# Substitutions in a nanobody modelled against a WhiB family regulator

A tryptophan set in a loop is the landmark of the site examined here, on a WhiB family transcriptional regulator from *Streptomyces chartreusis*. All structures and binding outcomes are computed, and none has been checked by experiment.

Target sequence: MSGNHVALRGDWRSSAACTRPGVDFGIFFAPPRGRVPRAWDRRAKAVCASCPVARECLTVALDNREATGVWGGRTPKERRSLLKRRKDSGRGL

Starting nanobody: QVQLVETGGGLVQPGGSLRLSCTASGFTVSDNIMTWYRQAPGKQRELVAVIQTSGDETNYTDSVRGRFTISRDNTKNMVYLQMNSLKPEDTAVYYCNVFFSNSWGQGTQVTVSS

Computed backbone of the complex, before any changes:
Amino acid sequence: MSGNHVALRGDWRSSAACTRPGVDFGIFFAPPRGRVPRAWDRRAKAVCASCPVARECLTVALDNREATGVWGGRTPKERRSLLKRRKDSGRGL
Amino acid sequence: QVQLVETGGGLVQPGGSLRLSCTASGFTVSDNIMTWYRQAPGKQRELVAVIQTSGDETNYTDSVRGRFTISRDNTKNMVYLQMNSLKPEDTAVYYCNVFFSNSWGQGTQVTVSS
Repeated sequence: MSGNHVALRGDWRSSAACTRPGVDFGIFFAPPRGRVPRAWDRRAKAVCASCPVARECLTVALDNREATGVWGGRTPKERRSLLKRRKDSGRGL
Repeated sequence: QVQLVETGGGLVQPGGSLRLSCTASGFTVSDNIMTWYRQAPGKQRELVAVIQTSGDETNYTDSVRGRFTISRDNTKNMVYLQMNSLKPEDTAVYYCNVFFSNSWGQGTQVTVSS
């Protein structure tokens, strides 16, 4: 199936947990100043844990090299590590 | 057919203001999380601002917080980025997109220079 049929309204995007009413989008981003709480990502990861399309979300974030935010349950630091492991050999995680 | 067209870029002096517009067709802006990204020469594209599907919940990258404001007009199916107190570091091509999209348009160039 070609991807250009409904490119921006892929079936999986409408199922993403972070688009649900009442979800505070700010929880997905580290606080803006130097006193970043160690568990700043905890609420975002809880939302992503209930997300039926977290894998698809993570794939998009890795493909786009997203530098900020929790995507698919992974922080920027975790995604940088995943990208390095995938590039090195294609070995499974 | 889904399209996003960015306009409003230009050359401006430091301390100046610009308002970028994003015209959406083929989908409804109010049903989607909408974003602005930017890409400076030689750098990775970075998320600048995001606006949630409901209410006026927004978030910004640190470097623009307090200076940039994302908004939308659902009756016109448009998204805006108001950029105030512009700095040379804000020089970039700016892109509007739907959250989770890896398809990018042409963008609009913003140049902040004396």

Numbering is sequential along each chain and follows no antibody scheme. Substitutions are always in the binder, and each variant is compared with the reference, the best design so far.

## CDR3 and CDR2

The starting design has no reliable pose, so Phe99His + Ser101Phe, in CDR3, replaces residues with no assignable contacts. Predicted binding goes down. The variant also lacks a dependable pose, leaving the decline unexplained.

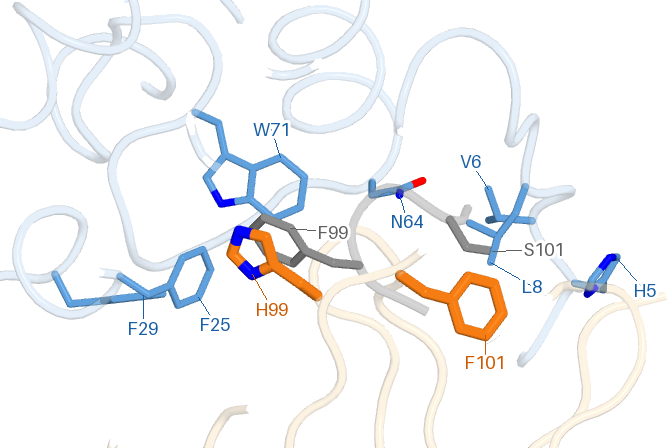
Phe99His + Ser101Phe with target Phe25, Asn64 and Trp71; in close-ups, old side chains are gray, new ones orange and target residues blue. These views use one predicted model apiece and draw its polar contacts as dashes; only those that persist from model to model count as bonds in the text.

Asn59Trp replaces a CDR2 residue that likewise has no defined partner. It makes predicted binding stronger and becomes the reference. The model now settles on a pose with Trp59 against target Phe25 and Phe29, whose rings probably suit an indole better than a small polar amide.

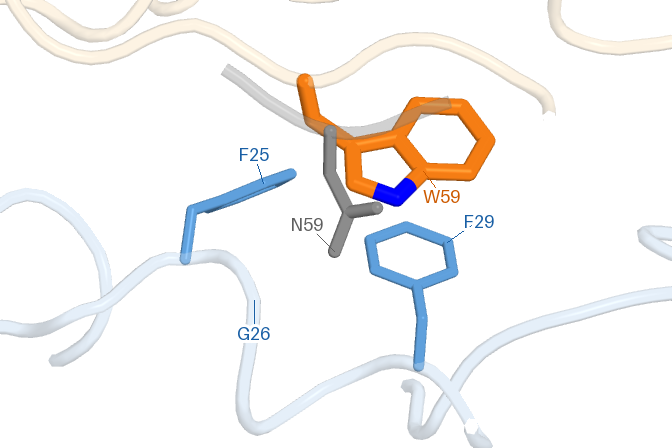
Asn59Trp with target Phe25, Gly26 and Phe29.

## CDR1, CDR2 and CDR3

Phe27Tyr adds a hydroxyl to a CDR1 ring with no lasting target contact. Modelled engagement is comparable to the reference, which is kept. Tyr27 reaches target Val6, apparently to little effect.

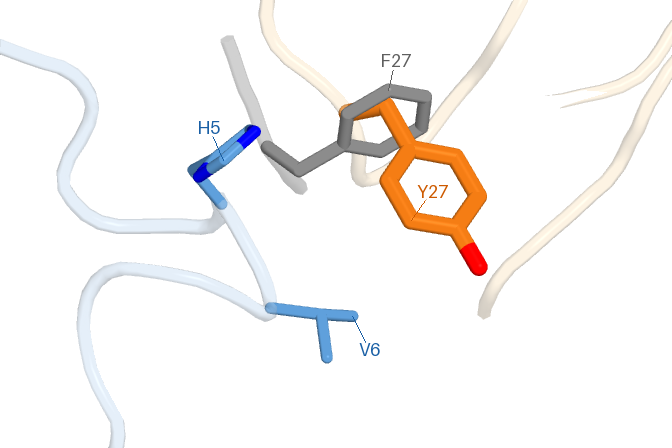
Phe27Tyr with target His5 and Val6.

Val50Trp + Gln52Trp enlarges CDR2 residues that both lie against target Phe25, with Gln52 also hydrogen-bonding to the target's Cys18 backbone. Predicted binding falls. The pose becomes uncertain, perhaps because the space cannot hold both indoles.

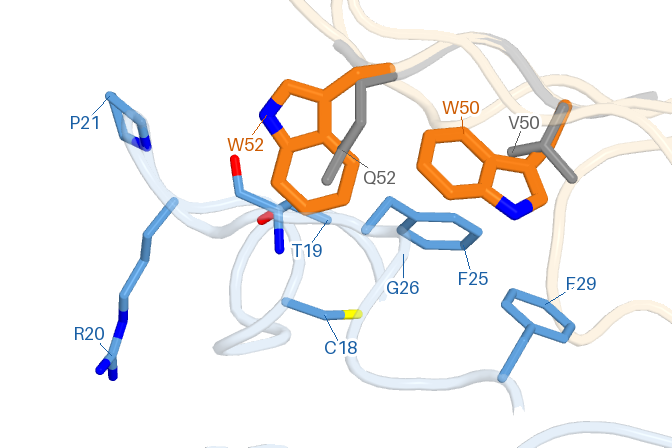
Val50Trp + Gln52Trp laid onto the earlier design's pose, with target Cys18, Thr19 and Phe25.

Phe99Asn replaces the CDR3 ring that contacts target Phe25 and Trp71. It makes predicted binding far weaker. No reliable pose remains, suggesting that this aromatic packing anchors the complex and an amide cannot stand in for it.

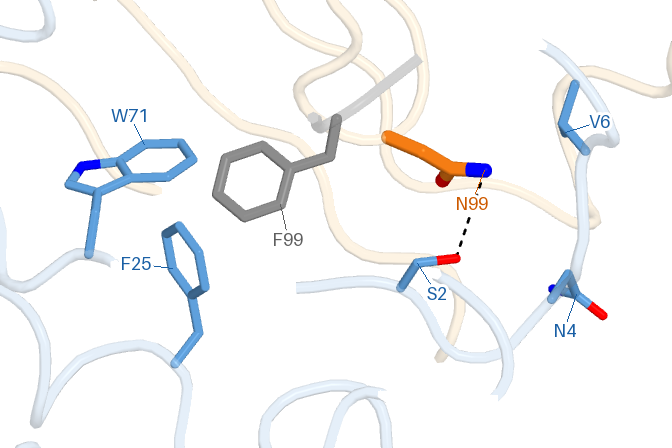
Phe99Asn with target Phe25 and Trp71.

Ser101Thr adds a methyl to a residue whose backbone hydrogen-bonds to target Asn64. Computed engagement matches the reference, and serine stays. The bond persists, as expected of a main-chain interaction.

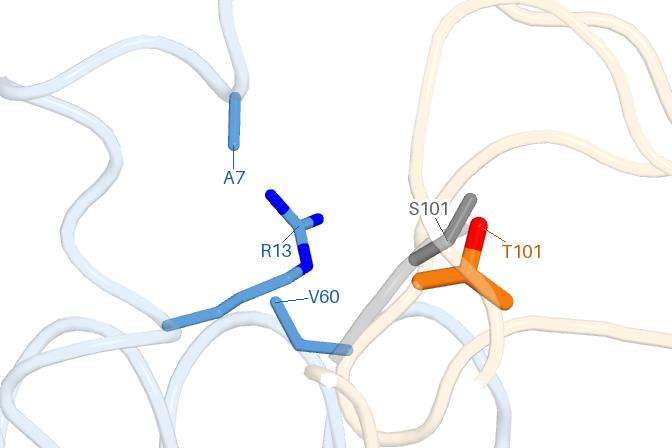
Ser101Thr with target Ala7, Arg13 and Val60.

Gln52Ile puts a hydrocarbon in place of the amide that bonds to the target's Cys18 backbone and touches its Phe25. Predicted binding stays put, and glutamine is retained. Ile52 keeps only the Phe25 contact, so the hydrogen bond seems dispensable or offset by packing.

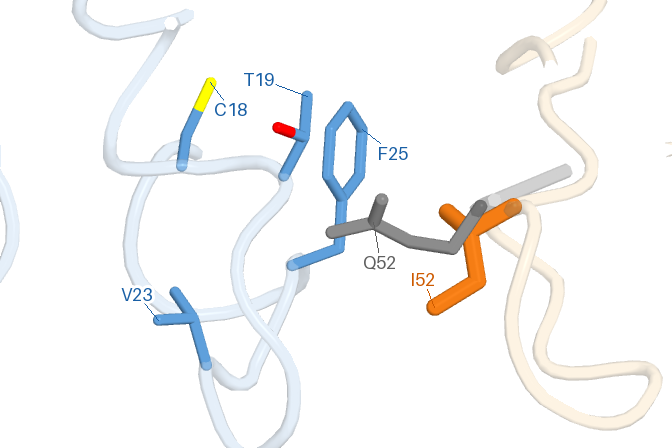
Gln52Ile with target Cys18, Thr19, Val23 and Phe25.

## The Trp12 and Trp71 pocket and its surroundings

In Asn32Trp + Phe100Leu, CDR1 Asn32 has no steady partner, while CDR3 Phe100 occupies a pocket of target Trp12, Arg13, Ala16, Cys18, Cys57 and Trp71. The pair makes predicted binding far stronger and is carried forward. Trp32 covers target Leu8 and Arg13. Leu100 gives up Ala16 and Cys18 but gains a backbone hydrogen bond to Arg13, and binder Phe99 now reaches target Cys18 and Thr19. Added surface and a better pocket fit may both contribute.

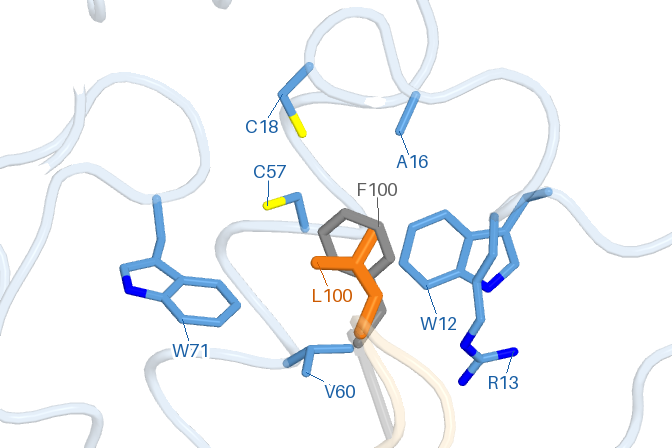
Phe100Leu with target Trp12, Arg13, Cys57 and Trp71.

Gln52Tyr + Leu100Trp enlarges Gln52, now only grazing target Thr19, Val23 and Phe25, along with the pocket leucine. Modelled engagement is greatly reduced. Tyr52 bonds to the target's Phe25 backbone and Trp100 spreads onto its Ala16, Cys18 and Thr19, but binder Phe99 loses Cys18 and Thr19. The indole may crowd out its neighbour, although the tyrosine could share responsibility.

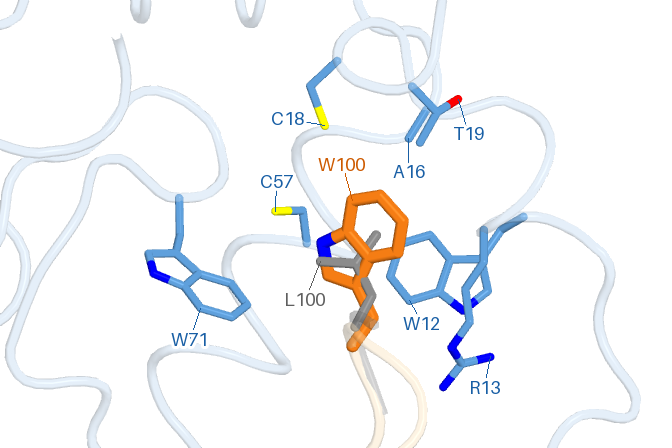
Leu100Trp with target Trp12, Cys18, Thr19 and Trp71.

Phe27Tyr + Ile33Val alters CDR1 residues now resting on target Leu8 and Thr19, respectively. Predicted binding goes up, and the variant becomes the reference. Both contacts persist, while binder Gln1 leaves target His5 and binder Val98 leaves target Leu8. These contacts do not explain the gain.

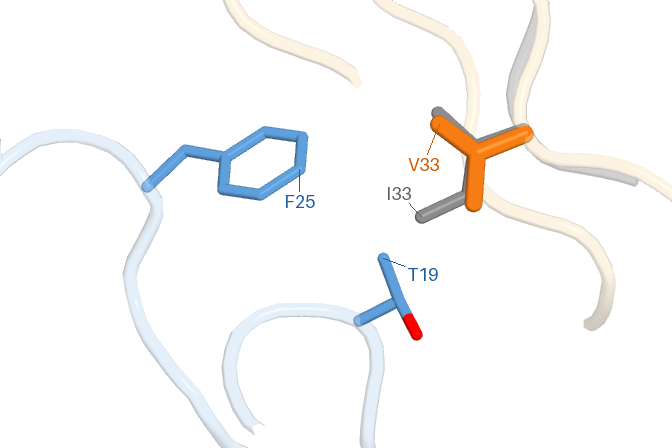
Ile33Val with target Thr19 and Phe25.

Val50Leu + Phe99Trp enlarges two residues touching target Phe25, with Phe99 also meeting target Cys18, Thr19 and Trp71. It makes predicted binding weaker. Leu50 keeps its contact and Trp99 loses only Thr19, so one or both may be slightly too bulky.

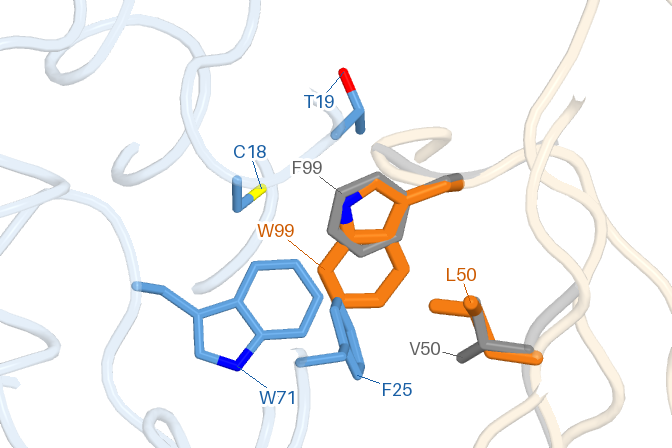
Val50Leu + Phe99Trp with target Cys18, Thr19, Phe25 and Trp71.

Leu100Val shortens the side chain lying among target Trp12, Arg13, Cys57 and Trp71. Computed engagement is reduced relative to the reference. Val100 keeps the backbone bond but trades packing on target Arg13 for Val60, and probably fills the pocket less well.

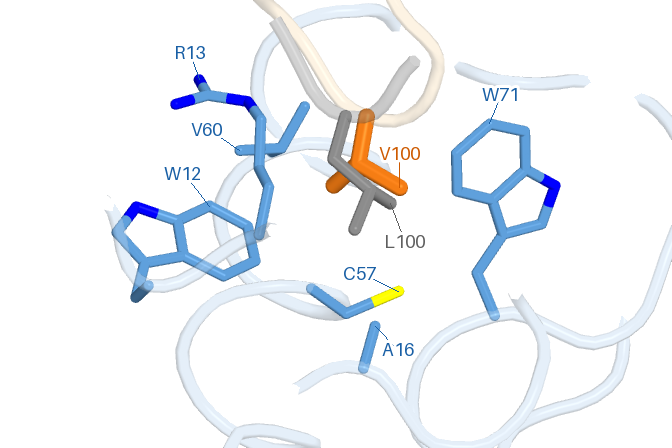
Leu100Val with target Trp12, Arg13, Val60 and Trp71.

Leu100Phe + Ser101Thr returns a ring to that pocket and modifies the neighbour bonded to target Asn64. Predicted binding drops sharply. The backbone bonds survive, but Phe100 extends to target Ala16 and Cys18, and binder Phe99 again loses target Cys18 and Thr19. Since Ser101Thr alone was neutral in an earlier design, crowding by the ring is the likelier cause.

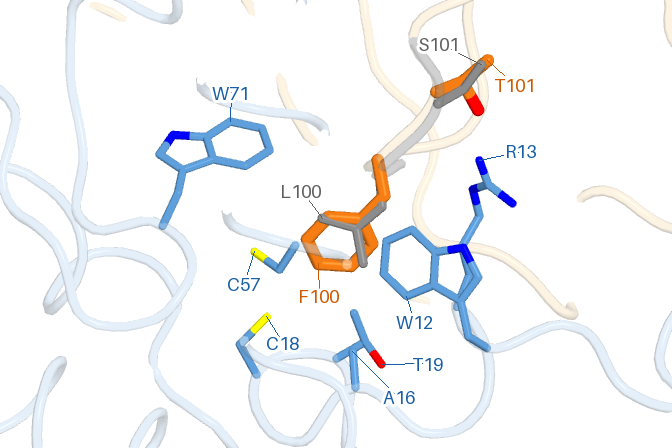
Leu100Phe + Ser101Thr with target Trp12, Cys18, Thr19 and Trp71.

Leu100Ala + Ser101His changes the same residues, bonded through their backbones to target Arg13 and Asn64. It makes predicted binding much weaker. Those bonds hold and His101 touches target Arg13, but Ala100 no longer reaches target Cys57 or Trp71. Binder Trp59 also loses target Phe25, and binder Asn102 its bond to target Asp63. An underfilled pocket is plausible, though the histidine may contribute.

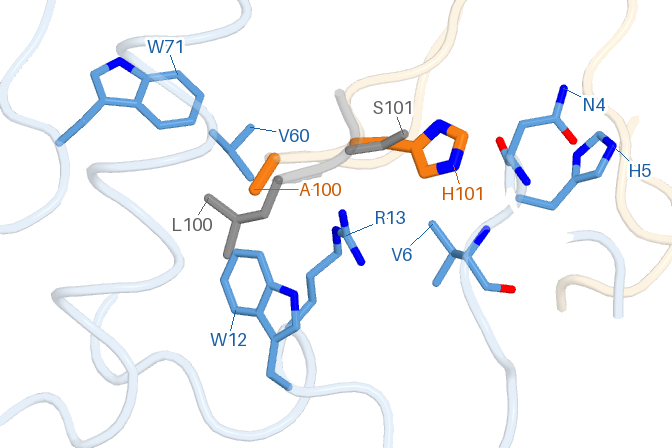
Leu100Ala + Ser101His with target Trp12, Arg13, Val60 and Trp71.

## CDR1 and the CDR2 face near Phe25

Gly26Arg + Val50Gly replaces a CDR1 glycine that brushes target Leu8 and the valine against target Phe25. Modelled engagement falls far below the reference. Neither new residue holds a contact, although binder Gln52 regains its bond to the target's Cys18 backbone. Lost packing on Phe25 is a likely cost, but the arginine's effect cannot be separated.

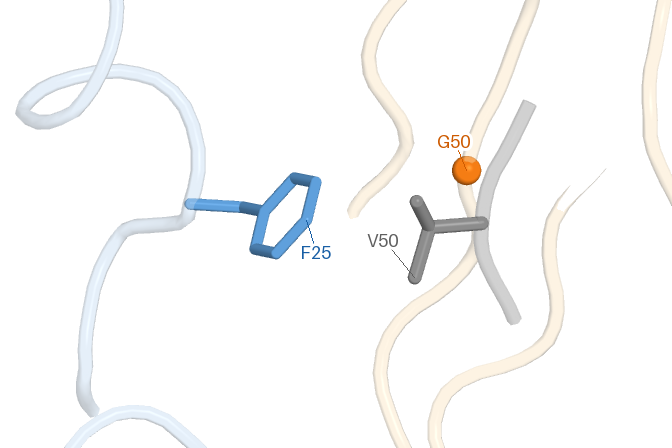
Val50Gly with target Phe25.

Tyr27Phe + Gln52Lys changes the tyrosine on target Leu8 and a glutamine only skimming target Cys18, Thr19, Val23 and Phe25. Predicted binding rises, and both substitutions are kept. Phe27 has no steady contact, while Lys52 lies on target Thr19 and hydrogen-bonds to the backbone of target Cys18, Arg20 and Val23. Binder Glu57 gains target Pro21 and a bond to the Gly22 backbone, and binder Leu47 leaves target Phe29. An ammonium group suits clustered carbonyls, making the lysine a plausible source of the gain, though it is not tested alone.

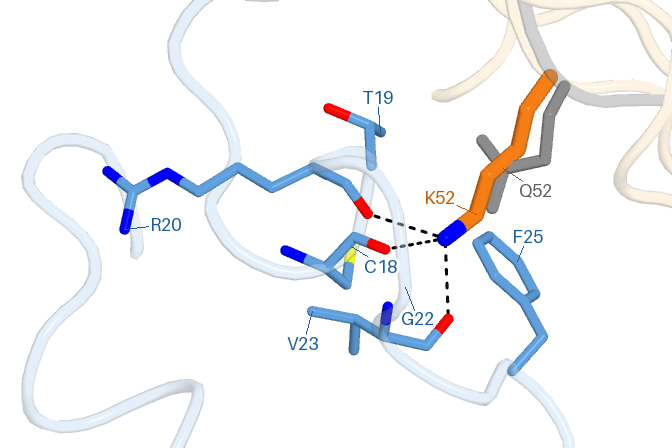
Gln52Lys with target Cys18, Thr19, Arg20 and Val23.

## What the target favors

This last variant is the best overall. It carries Asn32Trp + Ile33Val + Gln52Lys + Asn59Trp + Phe100Leu and has a confidently modelled interface, with predicted binding far stronger than at the start.

Final nanobody: QVQLVETGGGLVQPGGSLRLSCTASGFTVSDWVMTWYRQAPGKQRELVAVIKTSGDETWYTDSVRGRFTISRDNTKNMVYLQMNSLKPEDTAVYYCNVFLSNSWGQGTQVTVSS

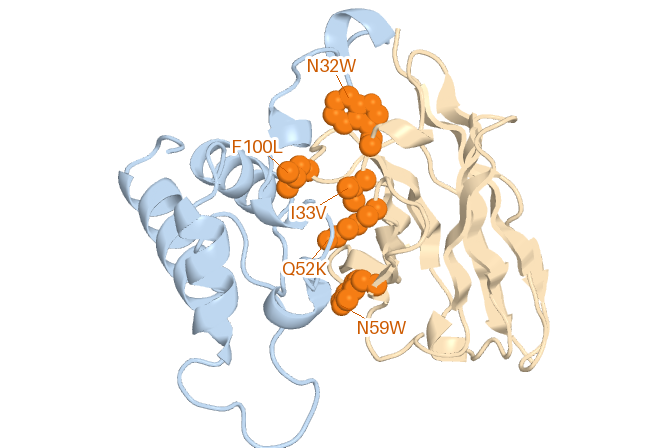
The final complex, with the target pale blue, the binder pale orange and side chains that differ from the start as orange spheres.

The predictions favor a hydrophobic core of closely matched sizes. Binder position 99 suits phenylalanine against target Phe25 and Trp71, position 100 suits leucine between target Trp12 and Trp71, and position 59 suits tryptophan across target Phe25 and Phe29. On evidence from paired substitutions only, they also favor Trp32 over target Leu8 and Arg13, Val33 on target Thr19, Val50 on target Phe25, and Lys52 facing the backbone of the target's Cys18 to Val23 stretch.

Polar contacts complete the modelled interface, joining binder Tyr37 to target Glu66, binder Asn102 to target Asp63, and binder Trp104 and the Ser101 backbone to target Asn64. Position 101 tolerates serine or threonine, and position 27 either phenylalanine or tyrosine.

The predictions argue against a polar residue at 99, against aromatic or smaller side chains at 100 and, less firmly, against resizing Val50 or placing large rings at 52. Extra contacts at one position appear not to help when they displace a neighbour.